# Reading an antibody interface on a Vibrionaceae VOC domain protein

The starting design is an antibody Fv that meets its target, a VOC domain-containing protein from Vibrionaceae, mainly through the heavy chain. The heavy loops rest on a largely hydrophobic surface of strands and loops, with the light chain at its edge. Every structure here, and every mutation's effect, is computed rather than measured.

Target sequence: MKDITTTWQFDHLSVFSREEDETLLKLATVLGLHQGKRPAFPFPGRWFYQGKDALLHVVDVEDEAQVKLNHVAFRSEIPANRLMAKLDAAGFDFTLARVPEEGVVQVFLAVGTLLIELDVPDTDMPEDIPVVRSANQLKH

Starting design: VH: EVQLVESGGGLVQPGGSLRLSCAASGFTSLPFLTTWVRQAPGKGLEWVSYIFLEGRFKYYADSVKGRFTISRDNSKNTLYLQMNSLRAEDTAVYYCARGLVFTPNLQLDVWGQGTLVTVSS VL: DIQMTQSPSSLSASVGDRVTITCQASQDISKRLNWYQQKPGKAPKLLIYDASRLQTGVPSRFSGSGSGTDFTFTISSLQPEDIATYYCQQGDEKSLTFGQGTKVEIK

Numbering runs sequentially along each chain. Antibody residues are marked heavy or light, and each design is compared with its parent, the best design so far.

## Heavy CDR3 and the light framework

Design 1 makes heavy R98I/F102D. Heavy R98 only grazes target V132, while heavy F102 nestles among target F43, H71, F108 and L115. What happens when one position loses a charge and the other gains one?

Result: Predicted binding is weaker, and the parent stays. No reliable pose emerges, so there are no new contacts to read. A carboxylate in such hydrophobic surroundings is a plausible cause, though heavy R98I may contribute.

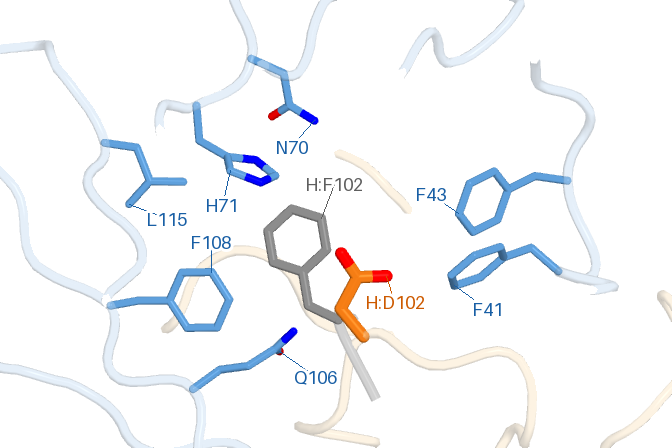
Heavy F102D near target F43, H71, F108 and L115, with the old side chain in gray, the new one in orange and target residues in blue. The close-ups each come from a single predicted structure, whose polar contacts are dashed; the text counts only contacts that most of the models share.

Design 2 makes light Y49N, at a framework tyrosine that brushes target R98 and E127. How much does the ring matter?

Result: The design ranks about the same and is not kept. The asparagine finds no consistent partner, suggesting that the tyrosine's glancing contacts contribute little in this parent.

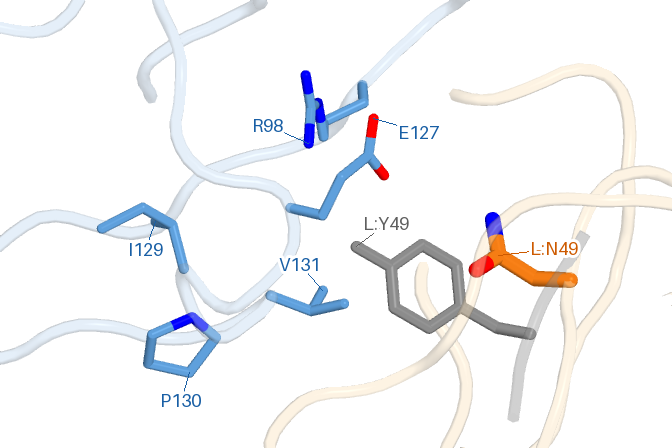
Light Y49N with target R98, E127 and P130.

Design 3 makes heavy Q107R, where the glutamine has no lasting contact with the target. What does a longer, positive side chain do here?

Result: Predicted affinity is essentially unchanged, so the glutamine remains. The arginine just reaches target R98, probably too lightly for either packing or repulsion to count.

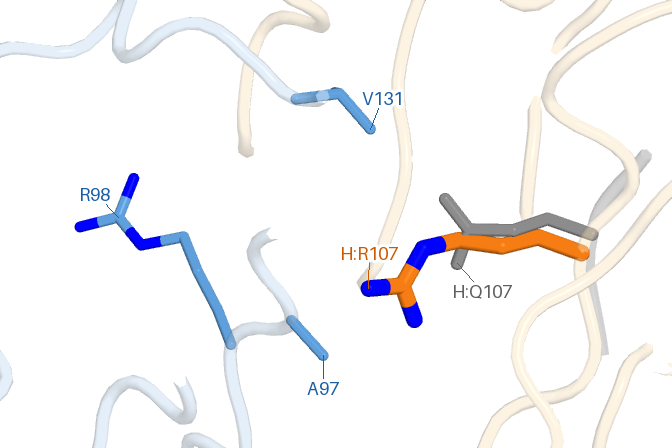
Heavy Q107R with target A97, R98 and V131.

## Heavy CDR1 and CDR3

Design 4 makes heavy L30F in CDR1, where the leucine leans on target L115. How does an aromatic ring compare?

Result: Predicted binding is stronger, and this design becomes the parent. The phenylalanine keeps target L115 and also reaches F108. The larger side chain probably covers more of this hydrophobic patch.

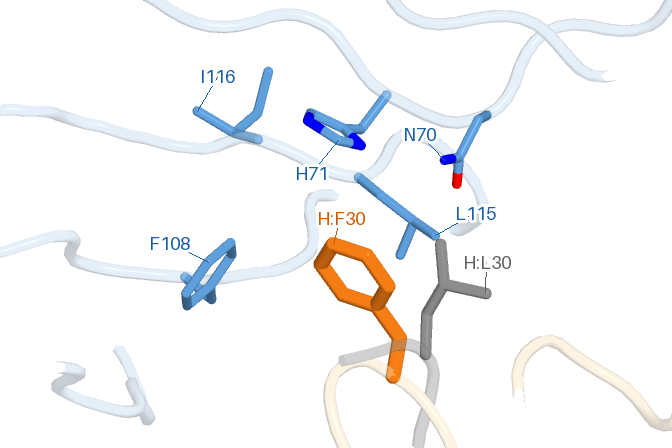
Heavy L30F with target H71, F108 and L115.

Design 5 makes heavy V101I/D109N, both in CDR3. The valine sits against target F43, and the aspartate skims V132. Do two conservative mutations register?

Result: The ranking hardly moves, and neither is carried forward. The isoleucine still meets target F43, and the asparagine grazes V131. The pose shifts: heavy E54 gains a salt bridge to target K68, while light R32 loses its bridge to E101 and heavy P31 leaves T95. These changes may cancel.

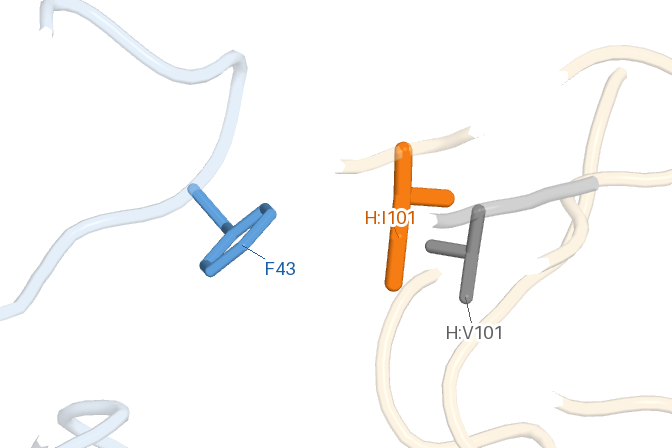
Heavy V101I beside target F43.

## Light CDR2

Design 6 makes light R53M. The arginine lies against target R98, positive charge beside positive charge. What follows from a neutral side chain of similar reach?

Result: This is a better predicted binder and the new parent. The methionine settles on target P100, and light Y49 joins it there. Relief of charge repulsion and added nonpolar contact probably both help.

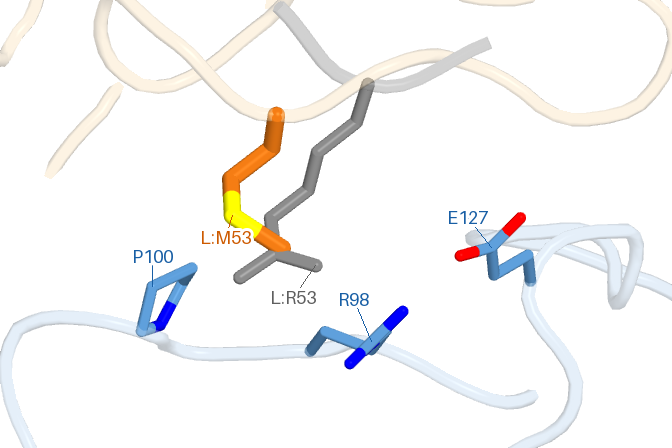
Light R53M with target R98, P100 and E127.

## Around the target's aromatic patch

Design 7 combines heavy T28P/F102Y with light D92N. Neither heavy T28 nor light D92 touches the target consistently. Heavy F102 contacts target F43, H71 and F108, and its backbone hydrogen-bonds to Q106. How does this combination fare?

Result: Predicted affinity is higher, and all three mutations pass into the parent. The tyrosine preserves those contacts and adds a hydrogen bond to target N70. The proline lightly meets target T95 and S134, and the asparagine A40. Elsewhere, the heavy G26 backbone bonds to target S134, heavy Y50 meets P42, and heavy T103 meets V99. A ring with a polar tip seems well suited to heavy position 102, but no single mutation can take the credit.

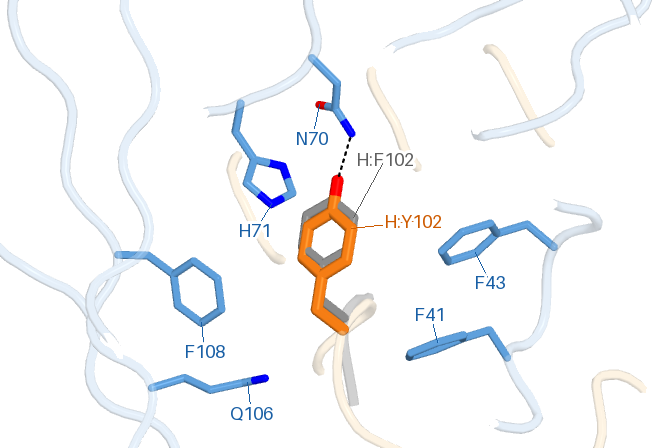
Heavy F102Y with target F43, N70, H71, Q106 and F108.

Design 8 makes heavy P31Y, replacing a CDR1 proline that rests on target T95 and F108. What does a large aromatic residue do in its place?

Result: It ranks worse, and the proline stays. The tyrosine keeps target F108 and hydrogen-bonds to the L109 backbone, but gives up T95. Heavy F30 loses target H71 and F108, and the heavy G26 bond to S134 disappears. The compact, rigid proline probably helps position its neighbours.

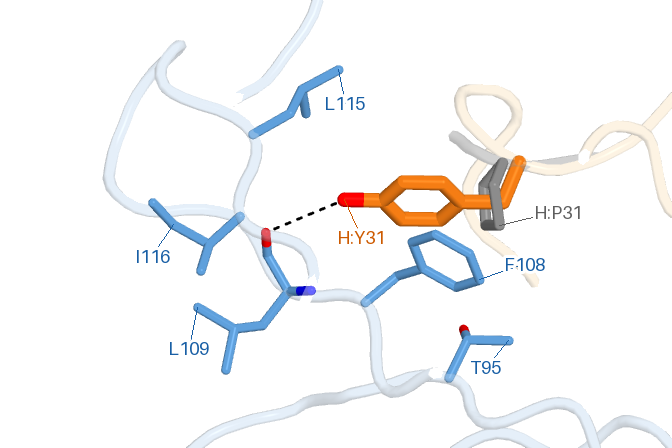
Heavy P31Y with target T95, F108 and L109.

Design 9 pairs heavy F30Y with light Q55W. The phenylalanine touches target H71, F108 and L115. The CDR2 glutamine lies along target P130 and V131 and hydrogen-bonds to the V131 backbone. How does the interface respond when both grow?

Result: Predicted binding is far weaker, and the parent is unchanged. The tyrosine hydrogen-bonds to target H71 and keeps L115, but loses F108. The tryptophan retains target V131, without the hydrogen bond or P130. Heavy Y50, heavy D109 and light T56 also lose contacts. The bulky indole may disturb the fit along this target loop, although this design alone cannot separate the two mutations.

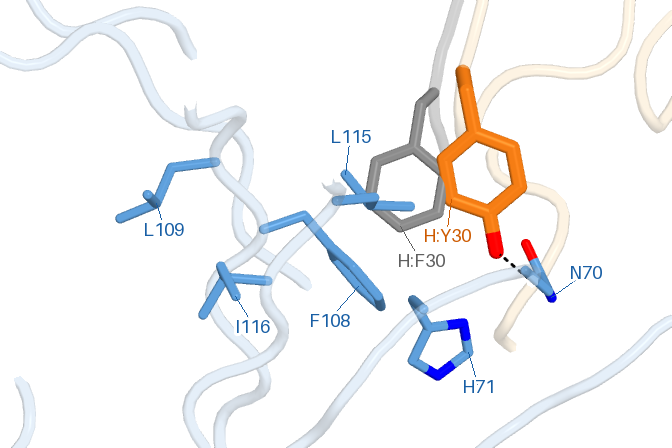
Heavy F30Y with target H71, F108 and L115.

## Heavy-chain contacts with the strands

Design 10 makes heavy F32I/Y102N. The phenylalanine spans target T95 and V132, while the tyrosine sits among F43, H71 and F108 and bonds to N70 and Q106. Can smaller side chains do these jobs?

Result: The design is a poorer predicted binder and is set aside. The isoleucine holds only target T95. The asparagine leaves the aromatic patch for target A97, hydrogen-bonding to Q106 and the R98 backbone. The pose shifts, and heavy R56 gains a salt bridge to target D63. The new polar contacts apparently do not repay the lost packing.

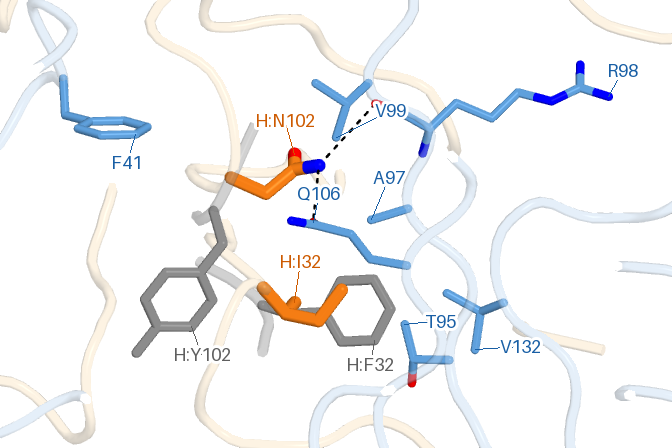
Heavy F32I/Y102N with target T95, A97, R98, Q106 and V132.

Design 11 makes heavy F32L alone, at the ring bridging target T95 and V132. Is leucine an equivalent hydrophobe?

Result: Predicted affinity is lower, so the phenylalanine stays. Leucine merely grazes target T95, and heavy G26, F30 and Y50 each lose a contact. Heavy R98 now meets target V132 and heavy R56 pairs with D63, yet this is not enough. As with isoleucine, the side chain seems too small to span the site.

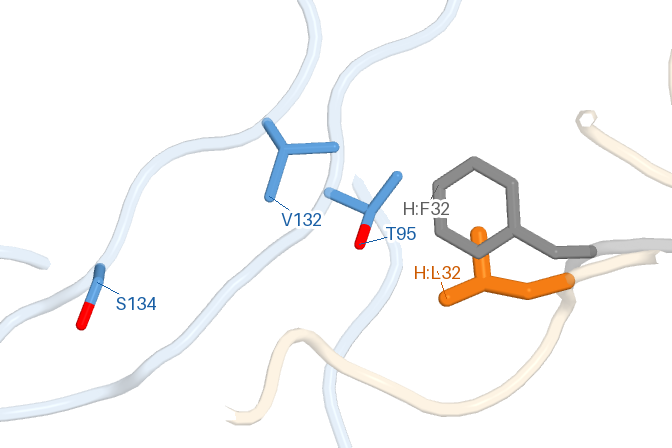
Heavy F32L with target T95, V132 and S134.

Design 12 makes heavy Q107G. In this parent the CDR3 glutamine makes only faint contact with target V131. What happens without its side chain?

Result: The design ranks far worse and is dropped. Glycine has no stable target contact, heavy Y102 loses its backbone bond to target Q106, heavy T103 leaves V99, and heavy Y50 leaves P42. The glutamine's own contact hardly explains so large a fall. Since arginine is tolerated here in an earlier parent, glycine's flexibility may be unsettling the loop.

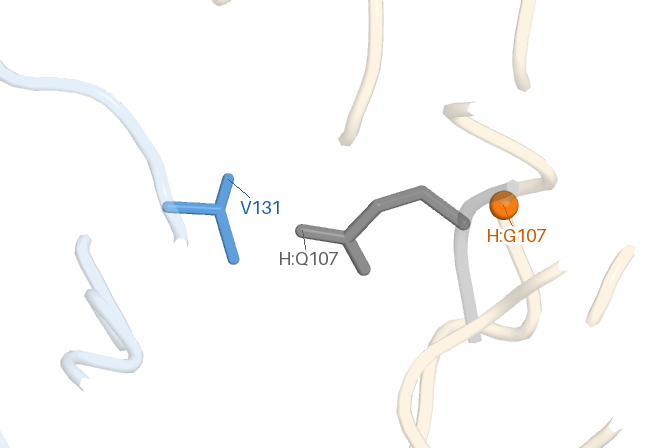
Heavy Q107G near target V131.

## Heavy CDR3 and light CDR2

Design 13 pairs heavy Y102N with light D50V. The tyrosine occupies the patch of target F43, H71 and F108, with bonds to N70 and Q106, and the aspartate lies against P100. How does the asparagine fare with this partner?

Result: Predicted binding is weaker, and neither mutation is kept. The valine still meets target P100, but the asparagine only skims F41, A97, R98, V99 and Q106. The pose shifts, and heavy F30 and P31 lose contacts. Every design that removes the ring at heavy 102 ranks worse, which points to its importance, though each carries a second mutation.

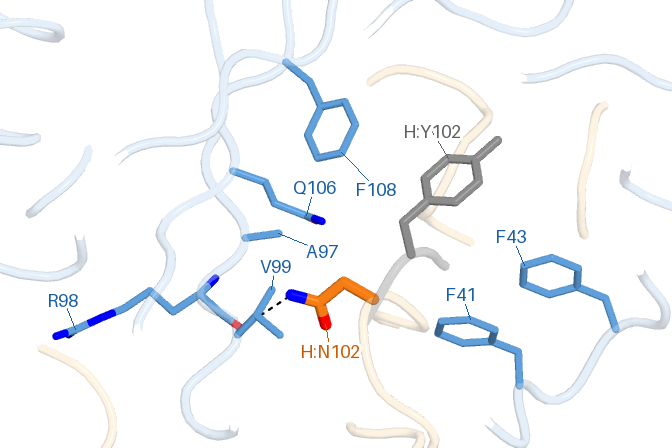
Heavy Y102N with target F43, A97, Q106 and F108.

## Heavy CDR1 and CDR2

Design 14 makes heavy F30Y/F52L. Heavy F30 touches target H71, F108 and L115, and heavy F52, in CDR2, covers P42 and F43. What comes of adding a hydroxyl to one ring and trading the other for leucine?

Result: Predicted affinity is higher, and both mutations are kept. The tyrosine retains the phenylalanine's contacts, reaches target I116 and hydrogen-bonds to its backbone. Leucine still covers target P42 and F43. The added bond may explain the gain, but neither mutation is tested alone. This outcome also makes light Q55W the likelier cause of the fall in design 9.

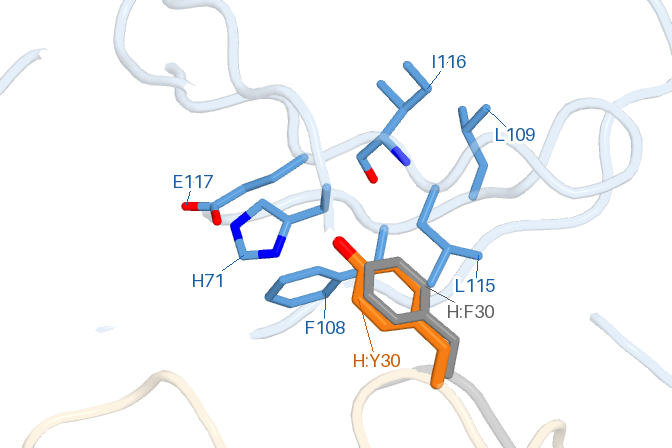
Heavy F30Y with target H71, F108, L115 and I116.

## What the target wants

Design 14 is the best overall, carrying heavy T28P/L30Y/F52L/F102Y and light R53M/D92N. It ranks far better than the start, and its predicted interface is moderately confident.

Final design: VH: EVQLVESGGGLVQPGGSLRLSCAASGFPSYPFLTTWVRQAPGKGLEWVSYILLEGRFKYYADSVKGRFTISRDNSKNTLYLQMNSLRAEDTAVYYCARGLVYTPNLQLDVWGQGTLVTVSS VL: DIQMTQSPSSLSASVGDRVTITCQASQDISKRLNWYQQKPGKAPKLLIYDASMLQTGVPSRFSGSGSGTDFTFTISSLQPEDIATYYCQQGNEKSLTFGQGTKVEIK

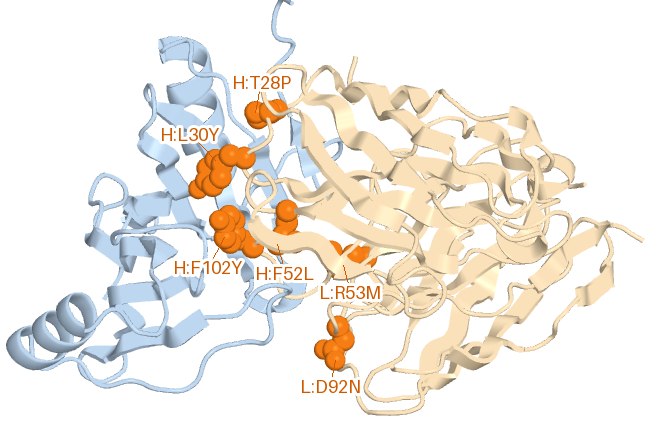
The whole final complex, with the target in pale blue, the binder in pale orange and side chains that differ from the start as orange spheres.

The predictions favor aromatic rings at heavy 30 and 102, covering target F43, H71, F108 and L115, with tyrosines able to bond to the I116 backbone and N70. They favor proline at heavy 31 and phenylalanine at heavy 32, against target T95 and V132. Heavy 52 appears to accept either leucine or phenylalanine over target P42 and F43. On the light chain, they favor neutral methionine at 53 beside target P100, and probably glutamine at 55 for its bond to the V131 backbone.

They disfavor small polar or acidic residues at heavy 102, smaller aliphatics at heavy 32, tyrosine at heavy 31, glycine at heavy 107, arginine at light 53 and probably tryptophan at light 55. New hydrogen bonds appear to help when the surrounding packing survives.